# Antibody Fv design against an archaeal PhoU domain-containing protein

The target was a PhoU domain-containing protein from a Nitrososphaeraceae archaeon.

Target sequence: MSSTSDRESRLSGLSRKLGHELDEDFRRAGNRLRDILIRDFEREIALAEVFVDRNDLIEAAYHRTLAYAIHNTLRDLEMMIG

Starting Fv, with heavy (H:) and light (L:) chains each numbered sequentially: VH: EVQLVESGGGLVQPGGSLRLSCAASGFELEFYRMHWVRQAPGKGLEWIGEIFTVVNQINVHEKFKDRFTISVDKAKNSAYLQMNSLRAEDTAVYYCTRLPKYGYEGLPSNVWGQGTLVTVSS VL: DIQLTQSPSSLSASVGDRVTITCRASESVSKDGENYLQWYQQKPGKAPKLLIYAASKLQSGVPSRFSGSGSGTDFTLTISSLQPEDFATYYCQQDLSGTTFGQGTKLEIK

This is the structural model for those sequences.
């Protein structure tokens, strides 16, 4: 009776520790992805601006569309790791 | 054609409040990190804070956090600096700026407004 | 916060001189082979103007007599042959962790 209860208590404690470590890893990976997406977003916005200045509106629209897609992904990521 | 224009500076008494505006033209302000920087007469540049609405991020330096707030109005393509509990040492020229970001080639990345003077005096 | 200390605080030089200004960061402003360090020029009554970004990359429209170098915590702005229009105050700025400006270096013509 008590040795079974003791084993369950130790397993529960180990399970909570492992869960915390996995949550930390998920948050770190999410923050890393967020930083990459922010950099990519800023790059696509900048490229769109360059192509507007060159009067290449098709290429500008392409980069702006990519920026909007990245923006939507960033919003979803923020909700997941927030 | 890319411009930032600050407004709202003026003379204010200690303890007063003032709201500075930063109107952007030639680009969509909401897609860039927008910064506020001030410069007291004869002194250096001092960073106040930034806003990046893409990820809903607002960072105000700890020195100003309790008195200053930053916001954006997307419809007006404008950023704002709300300053409360003003003191004599807040006397400065206030700039809004799109500070440079490392980008792919040919990027027109750095834009500053002309600045607006805030004078806090009895 | 990362503090930036410029040296010297002021200097006097003649047209044609080579001028060197340094910026020391309290901790590294380099990450993954990139330098998060900019240089600005500011003339009295005007907003700052970007000269150098990423420590060593010359901004469009800036004369080639301006150059930047360094990595980690130590950075240098060099003007190879000083011109009368270079009379100004110069600031370094980092954006690796938050945003910080150096205290400025005032360059005066003898």
């Amino acid at each position: 009776m008590s040795s079974t209860s003791d084993r369950e208590s130790r397993l529960s404690g180990l399970s909570r520790k492992l869960g915390h470590e996995l949550d930390e890893d998920f948050r770190r990976a999410g923050n890393r992805l967020r930083d990459i997406l922010i950099r990519d977003f800023e790059r696509e916005i900048a490229l769109a601006e360059v192509f507007v200045d060159r009067n290449d509106l098709i290429e500008a629209a392409y980069h702006r569309t990519l920026a909007y897609a990245i923006h939507n992904t960033l919003r979803d990521l923020e909700m997941m790791i927030g | 054609e890319v411009q930032l224009v600050e407004s709202g500076g003026g003379l204010v008494q200690p303890g007063g409040s003032l709201r500075l505006s930063c109107a952007a033209s030639g680009f969509e302000l909401e897609f860039y990190r927008m910064h506020w920087v001030r410069q007291a007469p004869g002194k250096g540049l001092e960073w106040i804070g930034e806003i990046f609405t893409v990820v809903n991020q607002i960072n105000v330096h700890e020195k100003f956090k309790d008195r200053f707030t930053i916001s954006v109005d997307k419809a007006k393509n404008s950023a704002y600096l709300q300053m409360n509990s003003l003191r004599a040492e807040d006397t400065a020229v206030y700039y809004c700026t799109r500070l440079p970001k490392y980008g792919y080639e040919g990027l027109p990345s750095n834009v500053w407004g002309q600045g607006t003077l805030v004078t806090v005096s009895s | 916060d990362i503090q930036l200390t410029q040296s010297p605080s002021s200097l006097s030089a003649s047209v044609g001189d080579r001028v060197t200004i340094t910026c020391r960061a309290s901790e590294s402003v380099s990450k993954d082979g990139e330098n998060y360090l900019q240089w600005y020029q500011q003339k009295p009554g005007k907003a700052p103007k970007l000269l150098i970004y990423a420590a060593s990359k010359l901004q469009s429209g800036v004369p080639s007599r301006f150059s930047g170098s360094g990595s980690g915590t130590d950075f240098t702005l060099t003007i190879s042959s000083l011109q009368p229009e270079d009379f100004a105050t110069y600031y370094c700025q980092q954006d690796l962790s938050g945003t910080t400006f150096g205290q400025g270096t005032k360059l005066e013509i003898k």

All structures and binding effects described here came from computation rather than experiment.

## The heavy-chain loops and the target's charged residues

The first candidate carried H:R33→Y, replacing a CDR-H1 arginine that formed a salt bridge with target E42. Predicted affinity fell, and the starting sequence remained the working design. The variant could not be placed reliably on the target. In this setting, the neutral ring apparently did not make up for the lost charge pair.

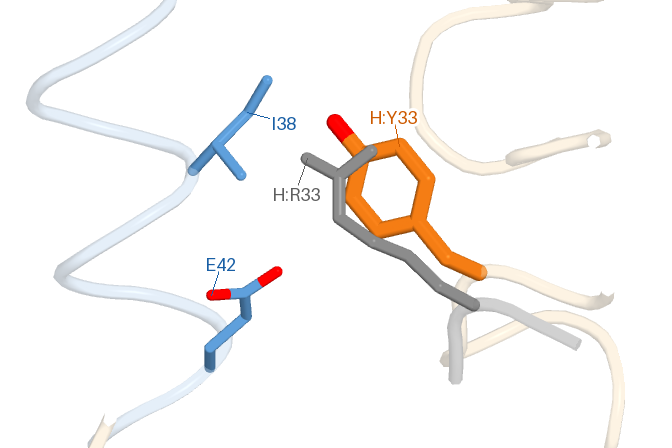
H:R33→Y is shown near target I38 and E42, with the old side chain gray, the new one orange and target residues blue. Dashes in these pictures mark polar contacts in a single prediction; a bond that most other predictions lack is treated as absent in the text.

The next candidate combined H:E28→F, H:R33→E and H:K101→N. H:E28 had paired with target R64, while H:R33 paired with E42 and H:K101 of CDR-H3 lay against it. Predicted affinity decreased sharply, and the set was dropped. No dependable binding geometry emerged. Removing salt bridges while putting an acid near E42 plausibly spoiled the charge match, though no single substitution could be blamed.

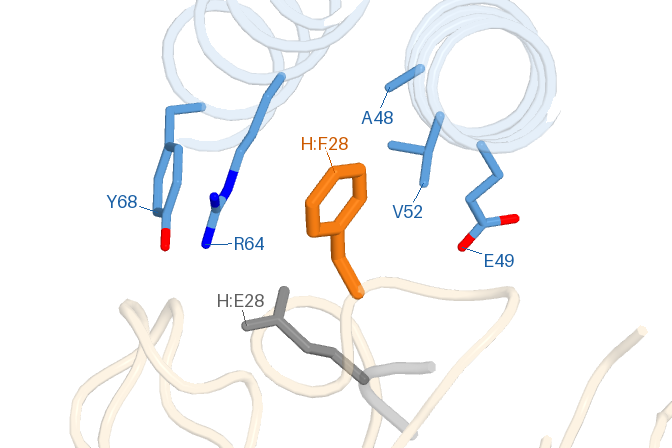
H:E28→F is shown with target A48, E49, V52, R64 and Y68.

H:V54→L, H:R98→I and H:L107→F were tried together. In CDR-H2, H:V54 had rested on target F41 and H71. In CDR-H3, H:R98 formed a salt bridge with E49, and H:L107 grazed A46 and V50. This candidate was predicted to bind much more weakly and was set aside. Its placement was uncertain. Isoleucine could not supply the countercharge for E49, and the larger leucine and phenylalanine may have crowded the helical surface.

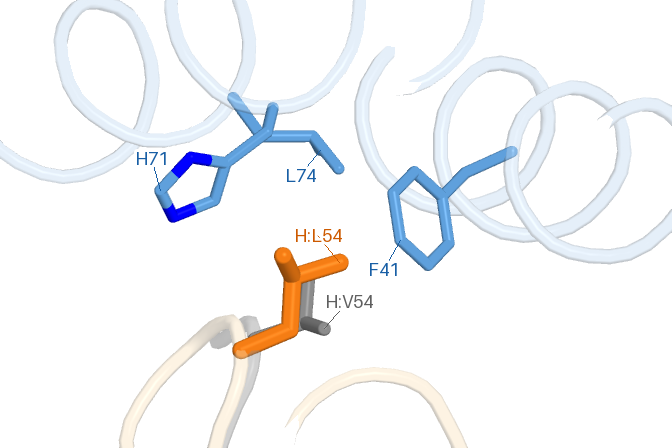
H:V54→L is shown with target F41, H71 and L74.

## CDR-L1

L:K31→E reversed a charge at a position with no persistent target contact. Predicted affinity was essentially unchanged, so the working design stayed as it was. The glutamate found no partner either, consistent with a position outside the interface. Elsewhere, H:K101 stopped packing against target E42, at no evident cost.

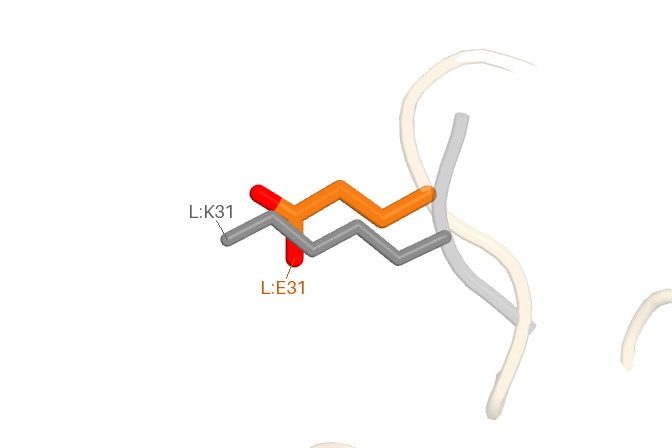
L:K31→E is shown with no target residue near enough to draw.

## CDR-H3

One candidate brought together H:L99→W, H:Y104→F and H:S109→V. Of the original residues, only H:Y104 touched the target consistently, lying against R43. Predicted affinity rose, and this became the working design.

The Fv shifted on the target. H:V109 brushed A46, while H:W99 and H:F104 made no lasting contact. The H:E28 salt bridge to R64 disappeared, as did the packing of H:F52 and H:K101 on E42. These contacts did not explain the gain. The more hydrophobic residues may have reshaped the loop, but their separate effects were unknown.

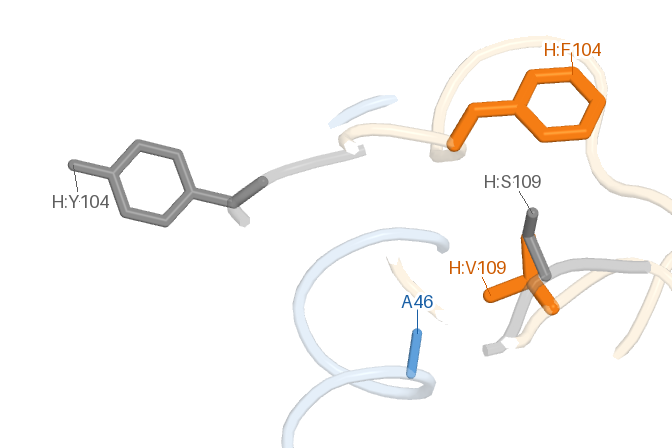
H:Y104→F and H:S109→V are shown with target A46, with the old binder laid onto the new pose.

H:K101→D changed a residue whose backbone now hydrogen-bonded to target E42. The candidate was inferior by the computed score and was not kept. The aspartate sat close to E42, and the likely repulsion between the acids seemed to outweigh a restored H:E28–R64 salt bridge in the shifted complex. Even where the backbone made the contact, side-chain charge appeared to matter.

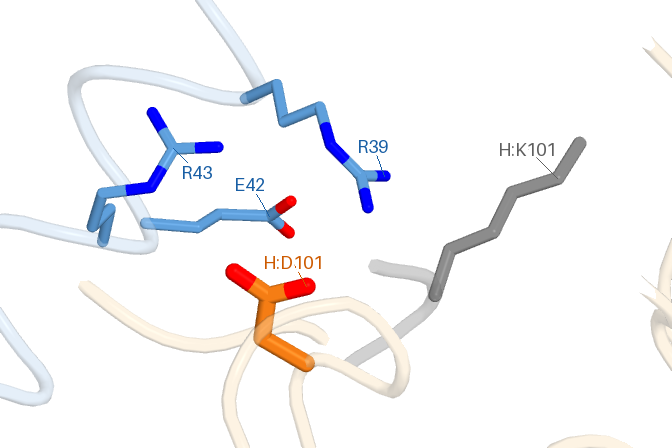
H:K101→D is shown with target R39, E42 and R43, with the old binder laid onto the new pose.

H:P108→I replaced a proline that lay against target V50. Predicted affinity held about level, and the proline was retained. The Fv moved, leaving isoleucine only skimming E49 while H:F52 and H:Y102 gained packing on E42. The lost and gained contacts may have roughly cancelled.

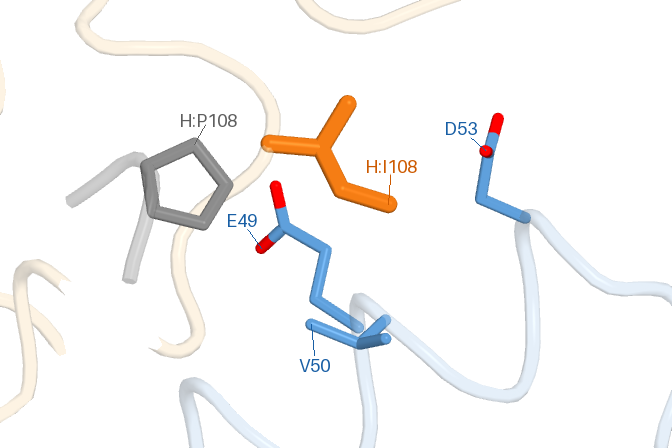
H:P108→I is shown with target E49, V50 and D53.

## CDR-H1 and the neighbouring loops

H:R33→Y was tried again, now alongside the three CDR-H3 substitutions. The arginine still formed its salt bridge with target E42. This time predicted affinity increased, and the candidate became the working design.

The tyrosine packed against I38 and E42, as a broad ring can against aliphatic carbons. The Fv also repositioned, restoring the H:E28–R64 salt bridge and adding one between L:D32 and target R32. The same substitution had lowered predicted affinity in the starting design, so its value depended on the altered CDR-H3, perhaps through the way that loop seated the Fv.

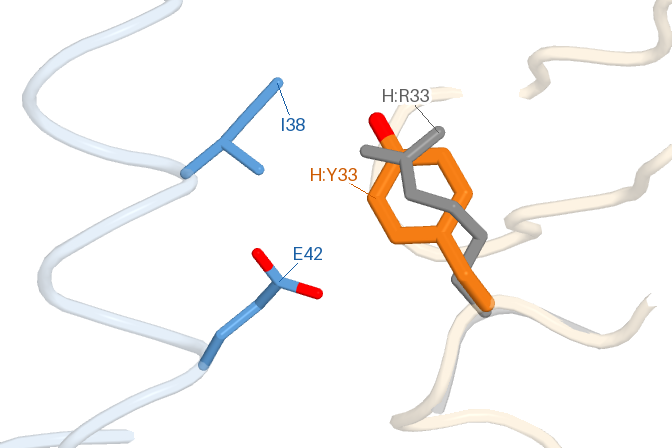
H:R33→Y is shown with target I38 and E42.

The following candidate carried H:F31→L, H:V55→M and L:D32→Y. H:F31 had covered target F41 and I45, H:V55 had nestled against I38, L74 and E78, and L:D32 had paired with R32. Predicted affinity fell steeply, and none was adopted. The complex could not be modelled with confidence. Possible causes included the smaller hydrophobic surface of leucine, the length and flexibility of methionine, and the lost salt bridge.

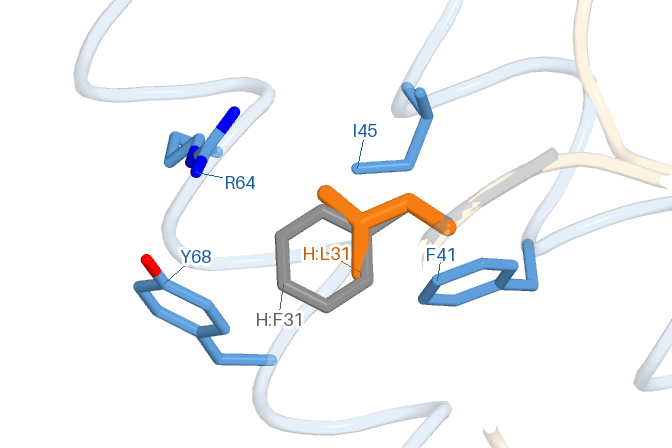
H:F31→L is shown with target F41, I45, R64 and Y68, with the variant laid onto the earlier design's pose.

H:Y32→R, H:Y33→S and H:L107→N made three packing residues more polar. H:Y32 had lain on target I45 and hydrogen-bonded to E49, H:Y33 had contacted I38 and E42, and H:L107 had rested on A46. The candidate was far inferior by the computed score and was discarded. It settled into no convincing orientation. Arginine could in principle have paired with E49, but the combined loss of nonpolar surface probably mattered more.

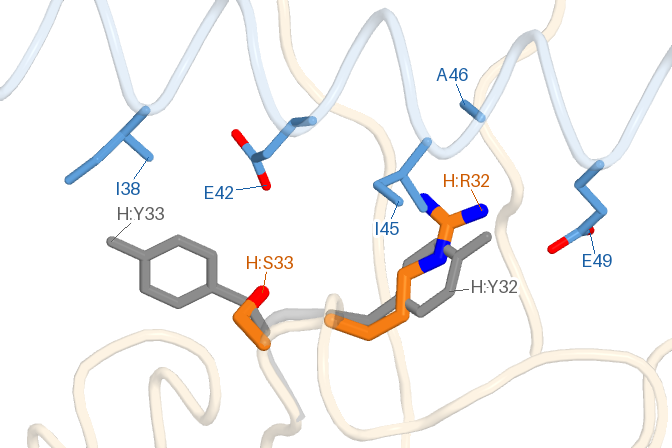
H:Y32→R and H:Y33→S are shown with target I38, E42, I45, A46 and E49, with the variant laid onto the earlier design's pose.

H:Y32→E altered only the tyrosine that spanned target I45 and E49. Predicted affinity decreased greatly, so the tyrosine stayed. The glutamate placed its negative charge beside E49. H:Y33 also lost its packing on I38 and E42, and H:Y102 lost a hydrogen bond to D35. Repulsion and the missing ring together appeared to loosen the surrounding interface.

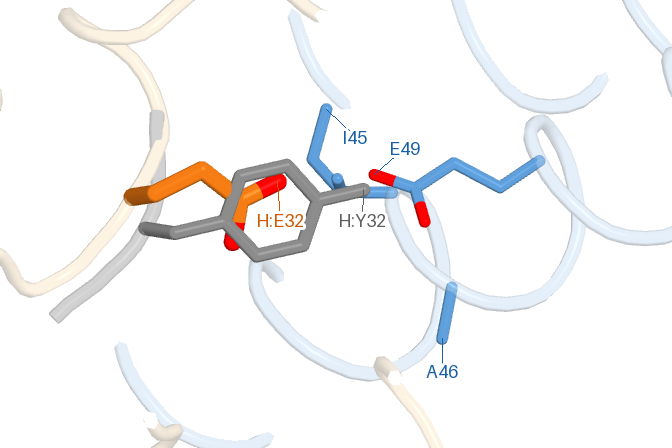
H:Y32→E is shown with target I45, A46 and E49.

## CDR-L3

L:D95→T removed a charge from a residue with no regular target contact. The candidate scored about the same in the calculation and was not carried forward. Threonine also stayed clear of the target, which probably explained the indifference.

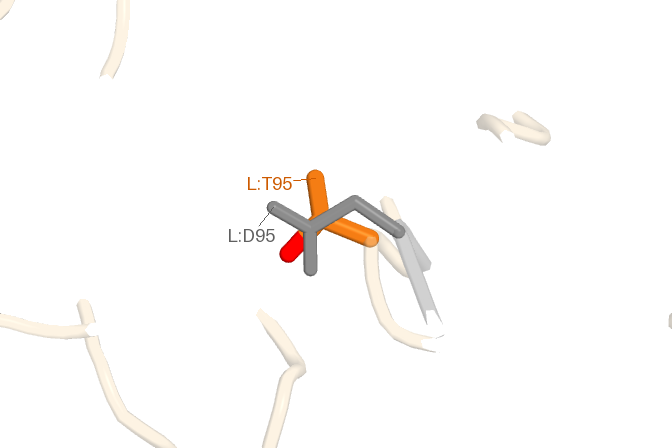
L:D95→T is shown with no target residue within drawing range.

## The central contacts and their periphery

H:Y32→V was combined with H:Q57→D and H:G103→K. The tyrosine had engaged target I45 and E49, H:Q57 in CDR-H2 had lightly touched R34, and H:G103 had no stable contact. Predicted affinity fell a long way, and the working design stood.

In the shifted complex, H:D57 formed a salt bridge with R34, but neither H:V32 nor H:K103 held on to the target. H:Y33 and H:V55 left I38, and the H:Y102 hydrogen bond to D35 broke. The new charge pair evidently could not offset these losses. Valine's short reach was a plausible cause, although lysine could also have distorted CDR-H3.

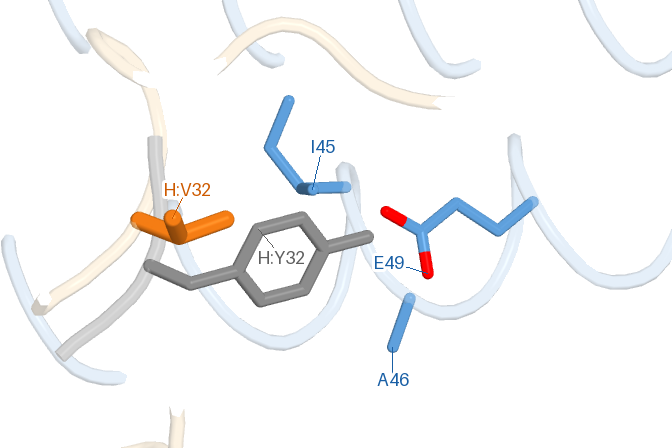
H:Y32→V is shown with target I45, A46 and E49.

H:Q57→D appeared again with H:K101→Y and H:V109→F. H:Q57 and H:V109 had been marginal contacts for target R34 and A46, respectively, and the H:K101 backbone had bonded to E42. This candidate was predicted to bind far more weakly and was dropped. No trustworthy arrangement was found. The added rings may have crowded CDR-H3, but the aspartate could not be ruled out as a cause.

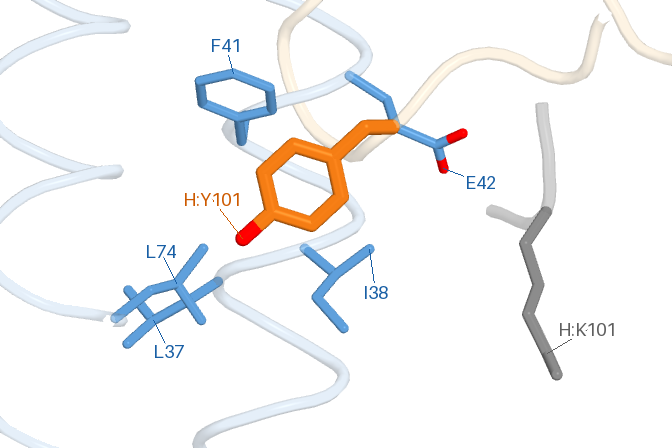
H:K101→Y is shown with target L37, I38, F41, E42 and L74, with the variant laid onto the earlier design's pose.

Another candidate combined H:N110→V in CDR-H3, L:K31→E in CDR-L1 and L:K57→S in CDR-L2. None of the original residues touched the target consistently. It was predicted to bind more tightly and became the working design.

The replacements made no stable contacts either, and H:Y33 lost its packing on I38, so the contacts offered no explanation. Loop conformation or overall charge may have contributed. L:K31→E alone had been neutral in the starting design, and no member of this set could be credited individually.

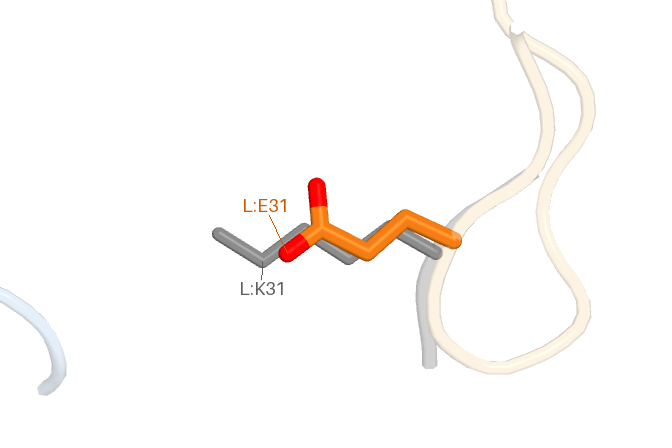
L:K31→E is shown with no target residue close enough to appear.

## The resulting Fv

That candidate was the best overall, carrying H:R33→Y, H:L99→W, H:Y104→F, H:S109→V, H:N110→V, L:K31→E and L:K57→S. Its predicted affinity was far above that of the start, with moderate confidence in the modelled interface.

Final sequence: VH: EVQLVESGGGLVQPGGSLRLSCAASGFELEFYYMHWVRQAPGKGLEWIGEIFTVVNQINVHEKFKDRFTISVDKAKNSAYLQMNSLRAEDTAVYYCTRWPKYGFEGLPVVVWGQGTLVTVSS VL: DIQLTQSPSSLSASVGDRVTITCRASESVSEDGENYLQWYQQKPGKAPKLLIYAASSLQSGVPSRFSGSGSGTDFTLTISSLQPEDFATYYCQQDLSGTTFGQGTKLEIK

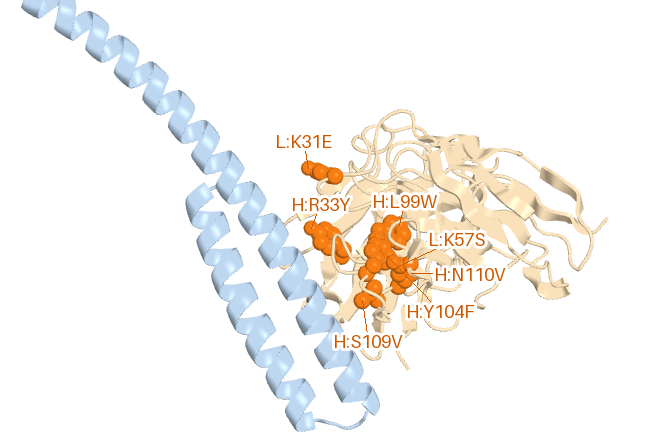
The whole final complex is shown with the target pale blue, the binder pale orange and side chains that differ from the start as orange spheres.

## What the target wanted from a binder

The predictions favored a heavy-chain interface with a hydrophobic centre. Aromatic H:F31 and H:F52 and compact H:V54 and H:V55 together covered target I38, F41, I45, H71 and L74, while H:L107 and H:P108 covered A46, L47 and V50. Tyrosine suited H:32, offering a ring for I45 and a hydroxyl for E49. Every candidate that replaced it had much lower predicted affinity, though only glutamate was tested alone.

Complementary charges framed this centre: H:E28 with target R64, H:R98 with E49 and H:E105 with R43. E42 was held by the backbone of H:K101, H:Y102 and H:G103, and the H:Y102 side chain reached D35, I38 and R39. Tyrosine was preferred to arginine at H:33 only after CDR-H3 had changed.

The predictions argued against acids beside E42 or E49 and, less directly, against combinations that stripped or enlarged the packing residues. They also favored exploring CDR-H3 and light-chain positions with little direct contact, and retesting substitutions once neighbouring loops had changed.